Biochemist: The target is ribosomal silencing factor RsfS from an Armatimonadota bacterium: MTTEEKVSVVLQALDERKAQEIRVLDVSERTQLTDRLIICSGTSNIHIRAVVDRILEMMKERGIKGIRCEGYREARWVLIDFGDVVVHVFDPEERAYYRLEEFWTRAPRPAEASLPASQAG

The starting nanobody, numbered sequentially, is: QVQLQESGGGLVQAGGSLRLSCAVSGITVSDYDMYWYRQAPGKQRELVAIIDSFGLIGYADSAKGRFTISRDNTKNTVYLQMDNLKPEDTAVYYCNALTPSTNYWGQGTQVTVSS

The two are predicted to dock like this:
């Protein structure tokens, strides 16, 4: 499956479970480690788990297994890593508190992000 | 056991530069969102910079254009290069390693900028 096909499947799952405040960010020119971030909110831990479960189910039906899923038990911030696509499902308070989305939307200069160009400590 | 050890703080004149280091053991820095925070006396702790587990970098407005976060995965170390320092940058600077499941803090290093 292409990256865009994976994004489409995730967005369908989000729509089916009424996830809120959905954003898709193209990060392919900012890092080599992933290409797309999908960010959304759920209204409760039960809702967040239902959203995450649907994403995992629909991706599994298409032969795509998550590399990493973190935070599922507490369901305040859940990260699902599919490689070229990463999904974040937040409680709104956690989304505002960490402000990760604000930083992800800023494009650093390549020299600011590069390794091993960083000086040793 | 997980340890985050900040170093590189000190006294510097305004306009000067410092480089902070966060040497990490017990975890792999590239698996974590790595933050620099700071806290001045009588103020709330504020976020300064982030390099996330996917290498995406962000800065608070107060740091933008003057500070540079970087990561050396070979040394398991995160850096904060601070240029053109101002008295309002005076604070204890903290390294933080975060995933949705875990949250580790360093002990902090003092940065003091004199006019």
């Amino acid at each position: 499956m292409t990256t865009e096909e994976k994004v489409s499947v995730v967005l369908q799952a989000l729509d089916e479970r009424k996830a809120q405040e959905i954003r898709v960010l193209d990060v392919s020119e900012r890092t080599q480690l992933t290409d797309r971030l999908i960010i959304c909110s759920g209204t409760s831990n039960i809702h967040i788990r239902a959203v995450v479960d649907r994403i995992l189910e629909m991706m599994k039906e298409r032969g795509i297994k998550g590399i990493r899923c973190e935070g599922y038990r507490e369901a305040r911030w859940v990260l699902i890593d599919f490689g070229d696509v990463v999904v974040h499902v937040f409680d709104p308070e956690e989304r505002a508190y960490y402000r990760l989305e604000e930083f992800w939307t800023r494009a650093p200069r390549p020299a600011e992000a590069s390794l091993p160009a960083s000086q040793a400590g | 056991q997980v340890q985050l050890q900040e170093s590189g703080g000190g006294l510097v004149q305004a306009g000067g530069s410092l480089r902070l280091s966060c040497a990490v053991s017990g975890i792999t820095v590239s698996d974590y969102d790595m933050y620099w925070y700071r806290q001045a006396p009588g103020k709330q702790r504020e976020l300064v910079a982030i390099i996330d587990s996917f290498g995406l970098i962000g800065y608070a407005d107060s740091a933008k254009g003057r500070f540079t976060i970087s990561r050396d995965n070979t040394k398991n170390t995160v850096y904060l290069q601070m240029d053109n320092l101002k008295p309002e940058d005076t604070a204890v600077y903290y390294c933080n390693a975060l995933t949705p499941s875990t949250n580790y803090w360093g002990q902090g290093t003092q940065v003091t900028v004199s006019s």

Structural biologist: Every structure and effect here is a prediction, and none rests on binding measurements.

Biochemist: What happens with F54R and G58W together, both in the binder's CDR2?

Structural biologist: F54 packs against the target's L33, T34, D81 and V86 and makes a backbone hydrogen bond to T31, while G58 grazes target F103. The pair is expected to hurt badly. No reliable binding pose emerges. Arginine may suit that largely nonpolar patch poorly, or tryptophan may not fit in place of glycine, but the mutations can't be separated.

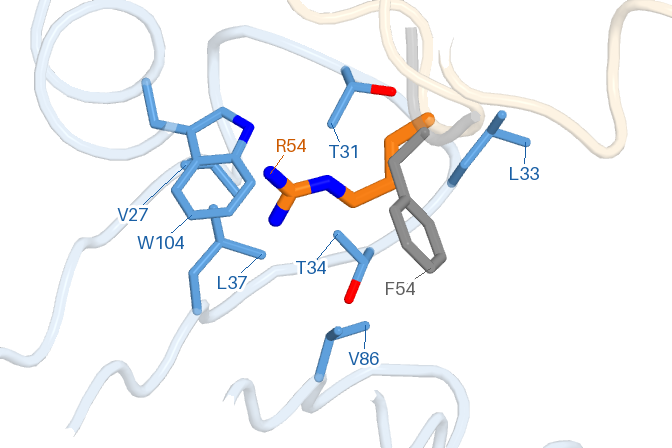
F54R, overlaid on the earlier pose near target T31, L33, T34 and V86, with the old side chain gray, the new one orange and target residues blue. Only one of the repeated predictions is pictured each time, with dashes for its possible hydrogen bonds; the text goes by what most predictions agree on, which may be fewer bonds.

Biochemist: What about D52N, also in CDR2?

Structural biologist: D52 hydrogen-bonds to the target's W104. This mutation is expected to hurt, and it leaves the pose uncertain. Asparagine is similar in size but neutral, so I suspect the charged carboxylate is a better partner for the tryptophan's ring NH.

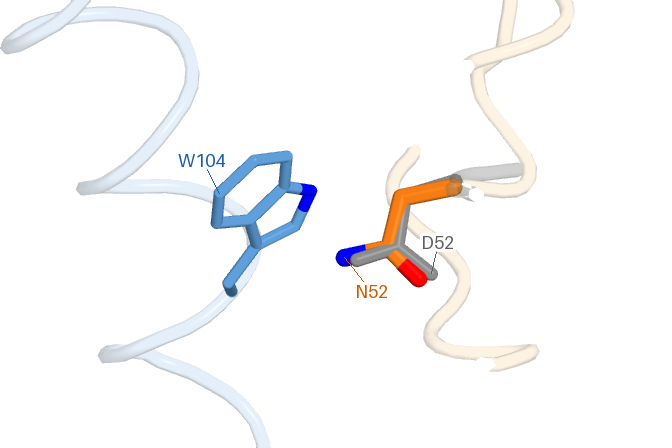
D52N beside target W104.

Biochemist: And Y59L in CDR2 with S101D in CDR3?

Structural biologist: Y59 makes a backbone hydrogen bond to the target's R106, and S101 hydrogen-bonds to the backbone of target G71. Together the mutations are expected to hurt a great deal. The complex can't be placed with confidence, and this mutant doesn't say which change is responsible.

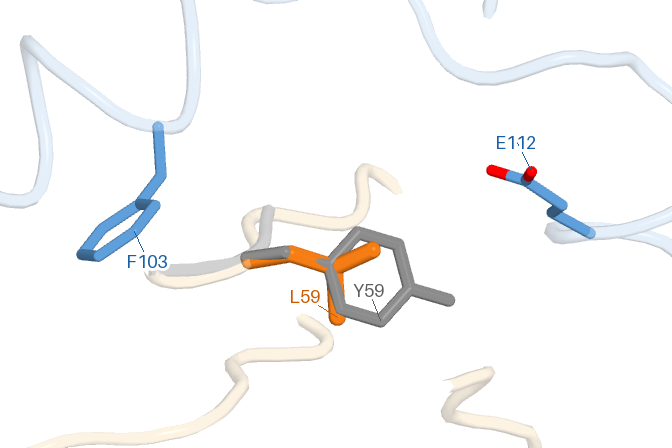
Y59L, overlaid on the earlier pose near target F103 and E112.

Biochemist: What does S101D do alone?

Structural biologist: It replaces the hydroxyl that bonds to target G71, and it too is expected to hurt badly, with no dependable pose. Aspartate would put a negative charge near the target's E70, so repulsion is plausible. It could account for the previous result, which leaves Y59L unjudged.

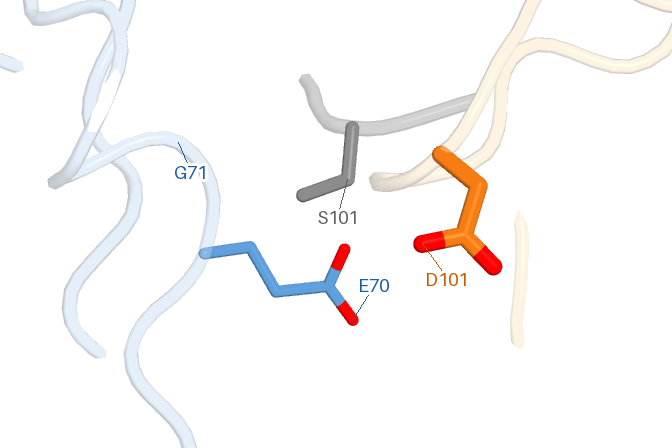
S101D, overlaid on the earlier pose near target E70 and G71.

Biochemist: How does T99S in CDR3 fare?

Structural biologist: T99 hydrogen-bonds to the target's E70. Serine is expected to help, and this mutant becomes the running best. S99 only brushes target E70 and W77, and the bond from binder S101 to target G71 also disappears. The contacts don't explain the gain. They do suggest that neither hydrogen bond is essential, so S101D probably suffers more from what it adds than from what it removes.

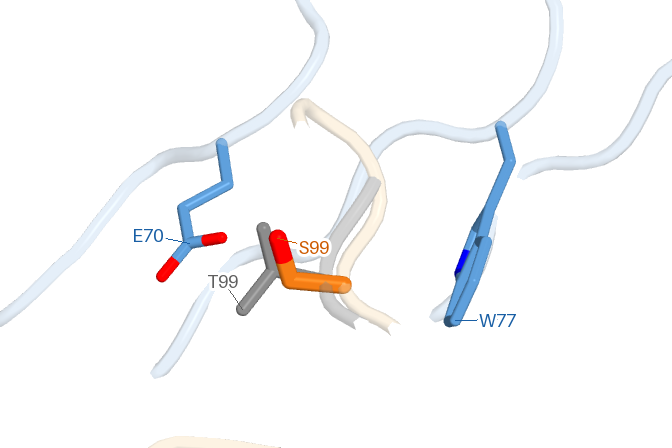
T99S beside target E70 and W77.

Biochemist: With S99 kept, what about D33E in CDR1 plus D52L?

Structural biologist: D33 lightly touches the target's W77 and L100, and D52 holds the hydrogen bond to W104. The combination is expected to hurt severely, and no trustworthy pose remains. Leucine can't accept that hydrogen bond, but either mutation could be the cause.

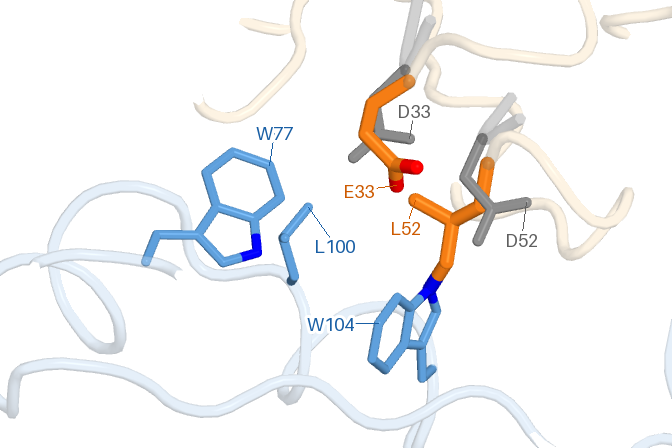
D52L and D33E with target W77, L100 and W104.

Biochemist: And D33E by itself?

Structural biologist: That lengthens the acid beside target W77 and L100 by a methylene. Even alone it is expected to hurt greatly, again without a credible pose. The aspartate's faint contacts don't explain why. On this background, then, D33E does heavy damage without D52L.

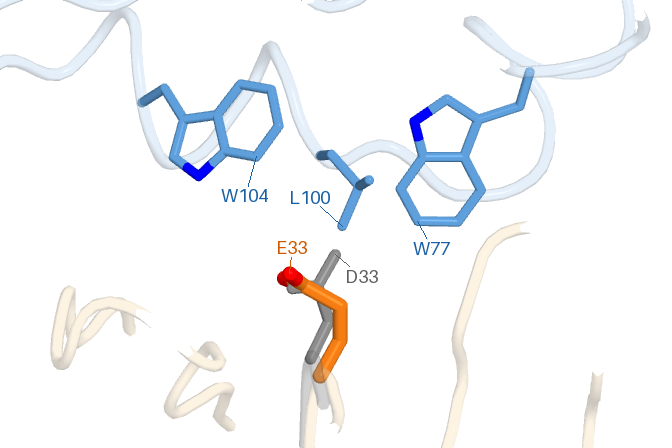
D33E near target W77, L100 and W104.

Biochemist: What if CDR2 takes both I50W and Y59W?

Structural biologist: I50 packs against the target's F103, which Y59 only skims in the running best. These mutations are expected to hurt a lot. The pose is unresolved, perhaps because there is too little room around F103 for the added bulk, though I can't blame either tryptophan individually.

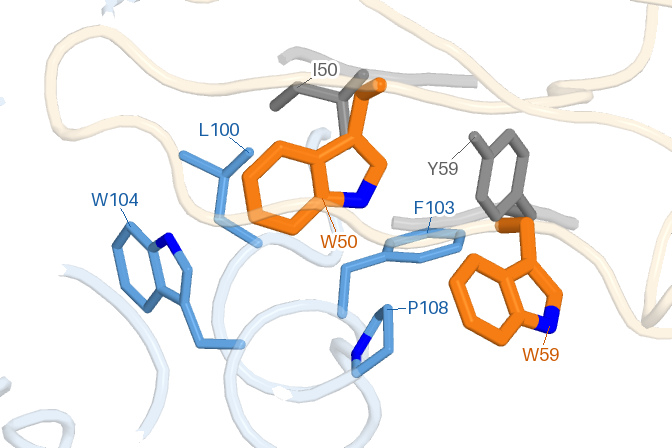
I50W and Y59W near target L100, F103, W104 and P108.

Biochemist: How about F54W?

Structural biologist: F54 now lies against the target's L33, T34, L79, D81 and V86, with its backbone bonded to T31. Tryptophan is expected to hurt. W54 keeps the backbone bond and most of the packing but loses contact with D81. The larger double ring probably fits this patch less well.

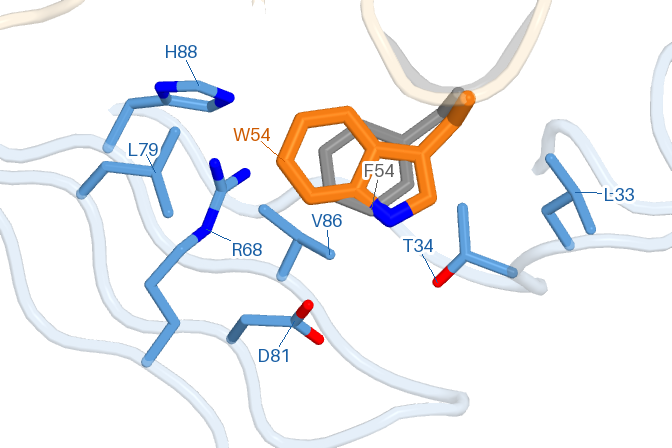
F54W among target L33, T34, L79, D81 and V86.

Biochemist: What does D33P do?

Structural biologist: It removes the CDR1 acid that sits loosely by target W77 and L100. The mutation is expected to hurt badly, and the binder has no well-defined placement. Proline may distort the backbone, but since glutamate also fares poorly here, this background may simply be sensitive to losing the aspartate.

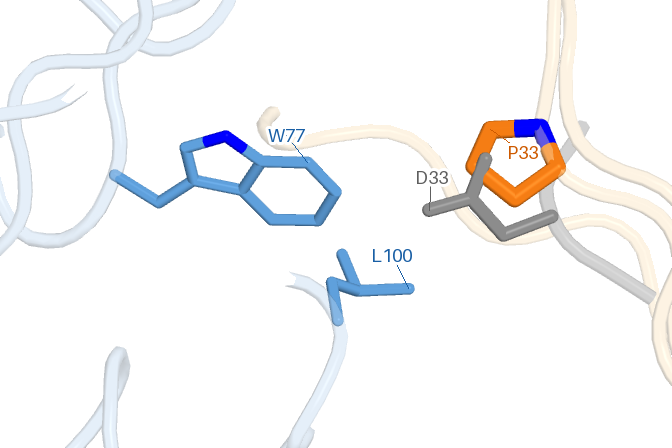
D33P near target W77 and L100.

Biochemist: And S53R in CDR2?

Structural biologist: S53 makes only glancing contact with the target's L33 and R68. Arginine is expected to help greatly, making this the running best. R53 forms a salt bridge with target E70 and packs on L79, although it also comes close to the positive R68. Elsewhere, binder D31 gains packing and a salt bridge with R68, and binder D33 settles against target L100. The long side chain probably pays off by reaching an acid that serine can't, while D31 may offset the repulsion from R68.

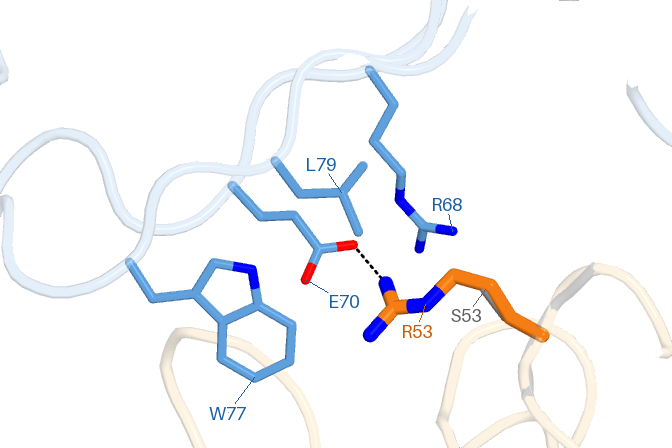
S53R with target R68, E70, W77 and L79.

Biochemist: With R53 carried forward, what about D31L in CDR1?

Structural biologist: D31 has that packing and salt bridge with the target's R68. The mutation is expected to make little difference, so the running best stays. L31 hardly reaches R68. The salt bridge seems to be worth little, perhaps because water competes for both charges, and the benefit of R53 apparently doesn't depend on it.

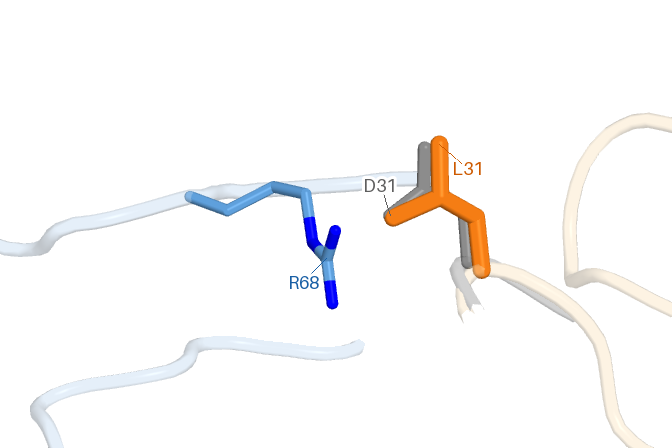
D31L beside target R68.

Biochemist: What happens with Y35E in CDR1 and P100M in CDR3?

Structural biologist: Y35 hydrogen-bonds to the backbone of the target's Y98, and P100 rests on target E70 and W77. This mutant is expected to hurt severely. The pose shifts, E35 merely grazes target L100, and M100 spreads over E70, G71, W77 and L79. Binder F54 and L56 pick up target L79 and L37, respectively, but binder D31 loses its hold on R68 and D33 its packing on L100. Either the lost tyrosine bond or the longer methionine might unsettle the fit.

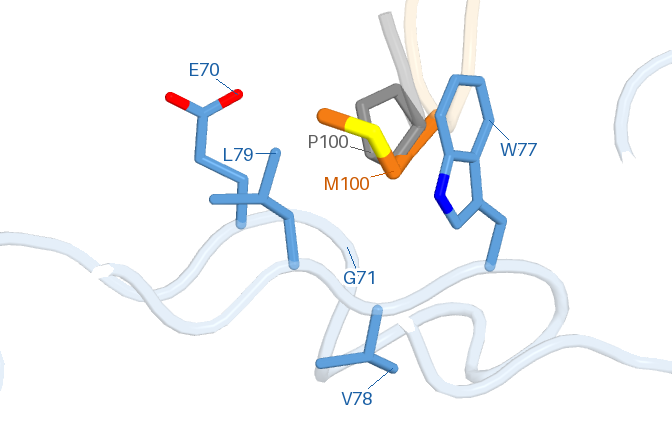
P100M with target E70, G71, W77 and L79.

Biochemist: And D33E together with F54Y?

Structural biologist: In the running best, D33 packs on the target's L100. F54 packs on target L33, T34, D81 and V86 and keeps its backbone bond to T31. The pair is expected to help and becomes the running best. E33 packs on both W77 and L100, while Y54 retains the phenylalanine's contacts and adds a hydrogen bond to D81. Binder D31 loses its packing on R68 but keeps the salt bridge.

Biochemist: How does that square with D33E alone?

Structural biologist: That mutant lacks both R53 and Y54, so the effect of glutamate may depend on its neighbors. The tyrosine hydroxyl looks well suited to D81, but neither mutation is isolated on this background, so neither gets the credit.

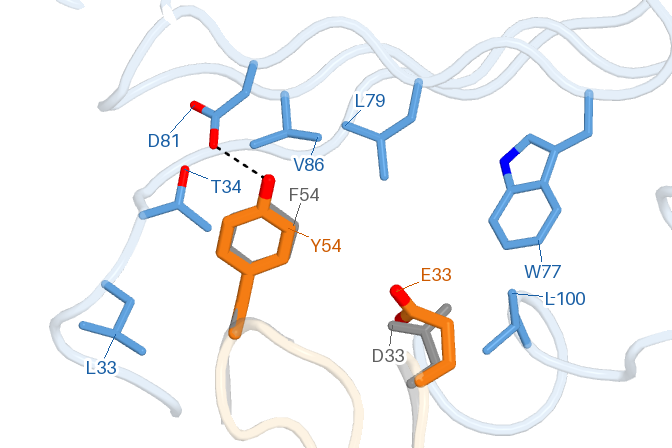
F54Y and D33E with target L33, T34, W77, D81, V86 and L100.

Biochemist: Keeping E33 and Y54, what does P100M do alone?

Structural biologist: P100 still sits against the target's E70 and W77. Methionine is expected to hurt a great deal. It contacts E70, G71, W77 and L79, and the pose shifts again, this time without Y35E. Touching more of the target doesn't ensure a better fit, and proline's compact, rigid ring probably holds CDR3 in a suitable shape.

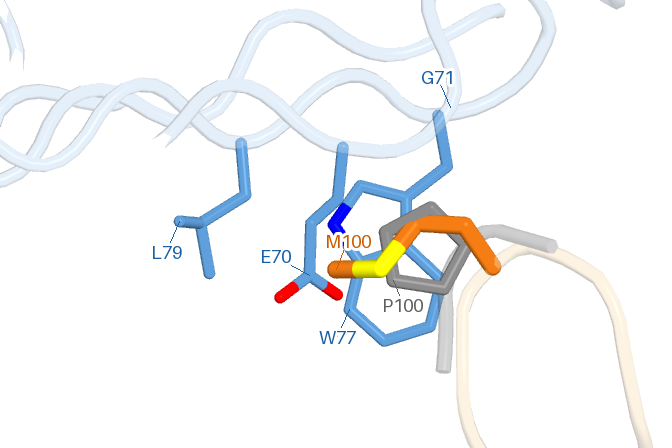
P100M beside target E70, G71, W77 and L79.

Biochemist: What about P100D?

Structural biologist: That puts an acid where the proline ring meets target E70 and W77. It is expected to hurt badly, with no convincing pose. As with methionine, the loop loses proline's constraint, and repulsion from E70 may add to the cost.

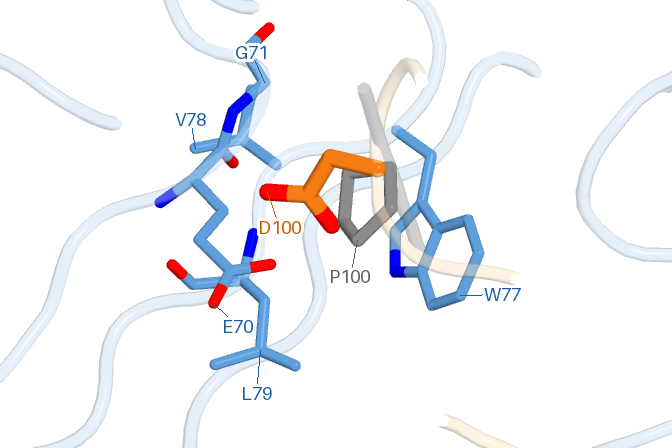
P100D, overlaid on the earlier pose near target E70, G71, W77 and L79.

Biochemist: And L98K in CDR3?

Structural biologist: L98 packs against the target's W77 and Y98. Lysine is expected to hurt greatly. K98 keeps contact with Y98 but loses W77. Binder E33 also comes off target L100, and binder Y35 loses its bond to the Y98 backbone, although binder L56 gains target L37. A branched, nonpolar side chain probably fills the space by those rings better than a flexible, charged one.

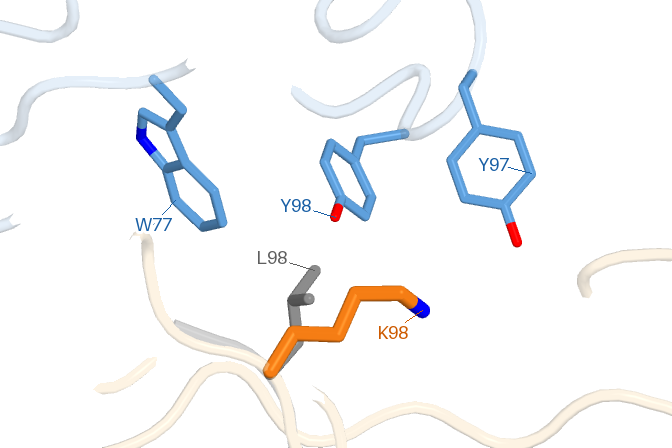
L98K near target W77, Y97 and Y98.

Biochemist: Which design is best overall?

Structural biologist: The one carrying D33E, S53R, F54Y and T99S. It has a confidently predicted interface and is expected to improve greatly on the start: QVQLQESGGGLVQAGGSLRLSCAVSGITVSDYEMYWYRQAPGKQRELVAIIDRYGLIGYADSAKGRFTISRDNTKNTVYLQMDNLKPEDTAVYYCNALSPSTNYWGQGTQVTVSS

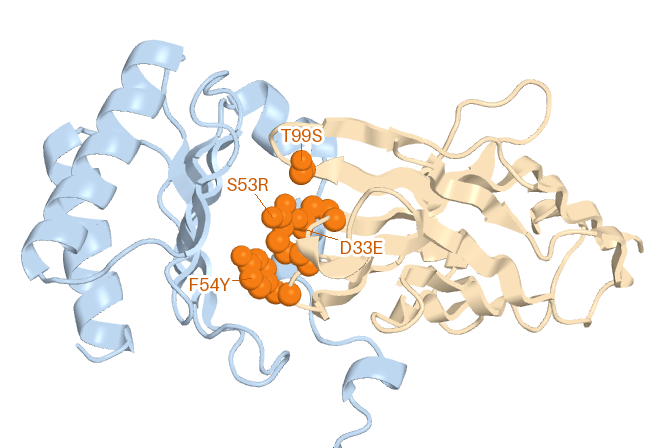
The whole final complex, with the target pale blue, the binder pale orange and side chains that differ from the start as orange spheres.

Biochemist: So what does this target want from a binder?

Structural biologist: The predictions favor nonpolar packing combined with well-placed polar partners. In CDR2, they favor arginine at 53 to reach the target's E70 and L79, and aspartate at 52 for its W104. Position 54 suits a single aromatic ring against target L33, T34 and V86, with tyrosine also bonding to D81. Binder L47 and I50 cover target F103, and binder L56 packs on V27, R30, T31 and W104, though none of those binder positions is tested alone.

In CDR3, they favor leucine at 98 and proline at 100 against the target's W77, with serine preferred to threonine at 99. In CDR1, Y35 bonds to the backbone of target Y98, and position 33 holds an acid, with glutamate favored only in the company of R53 and Y54. The salt bridge from binder D31 appears dispensable.

The predictions argue against acids at binder 100 or 101 near the target's E70, methionine at 100, lysine at 98, proline at 33, asparagine at 52, tryptophan at 54, and paired tryptophans at 50 and 59.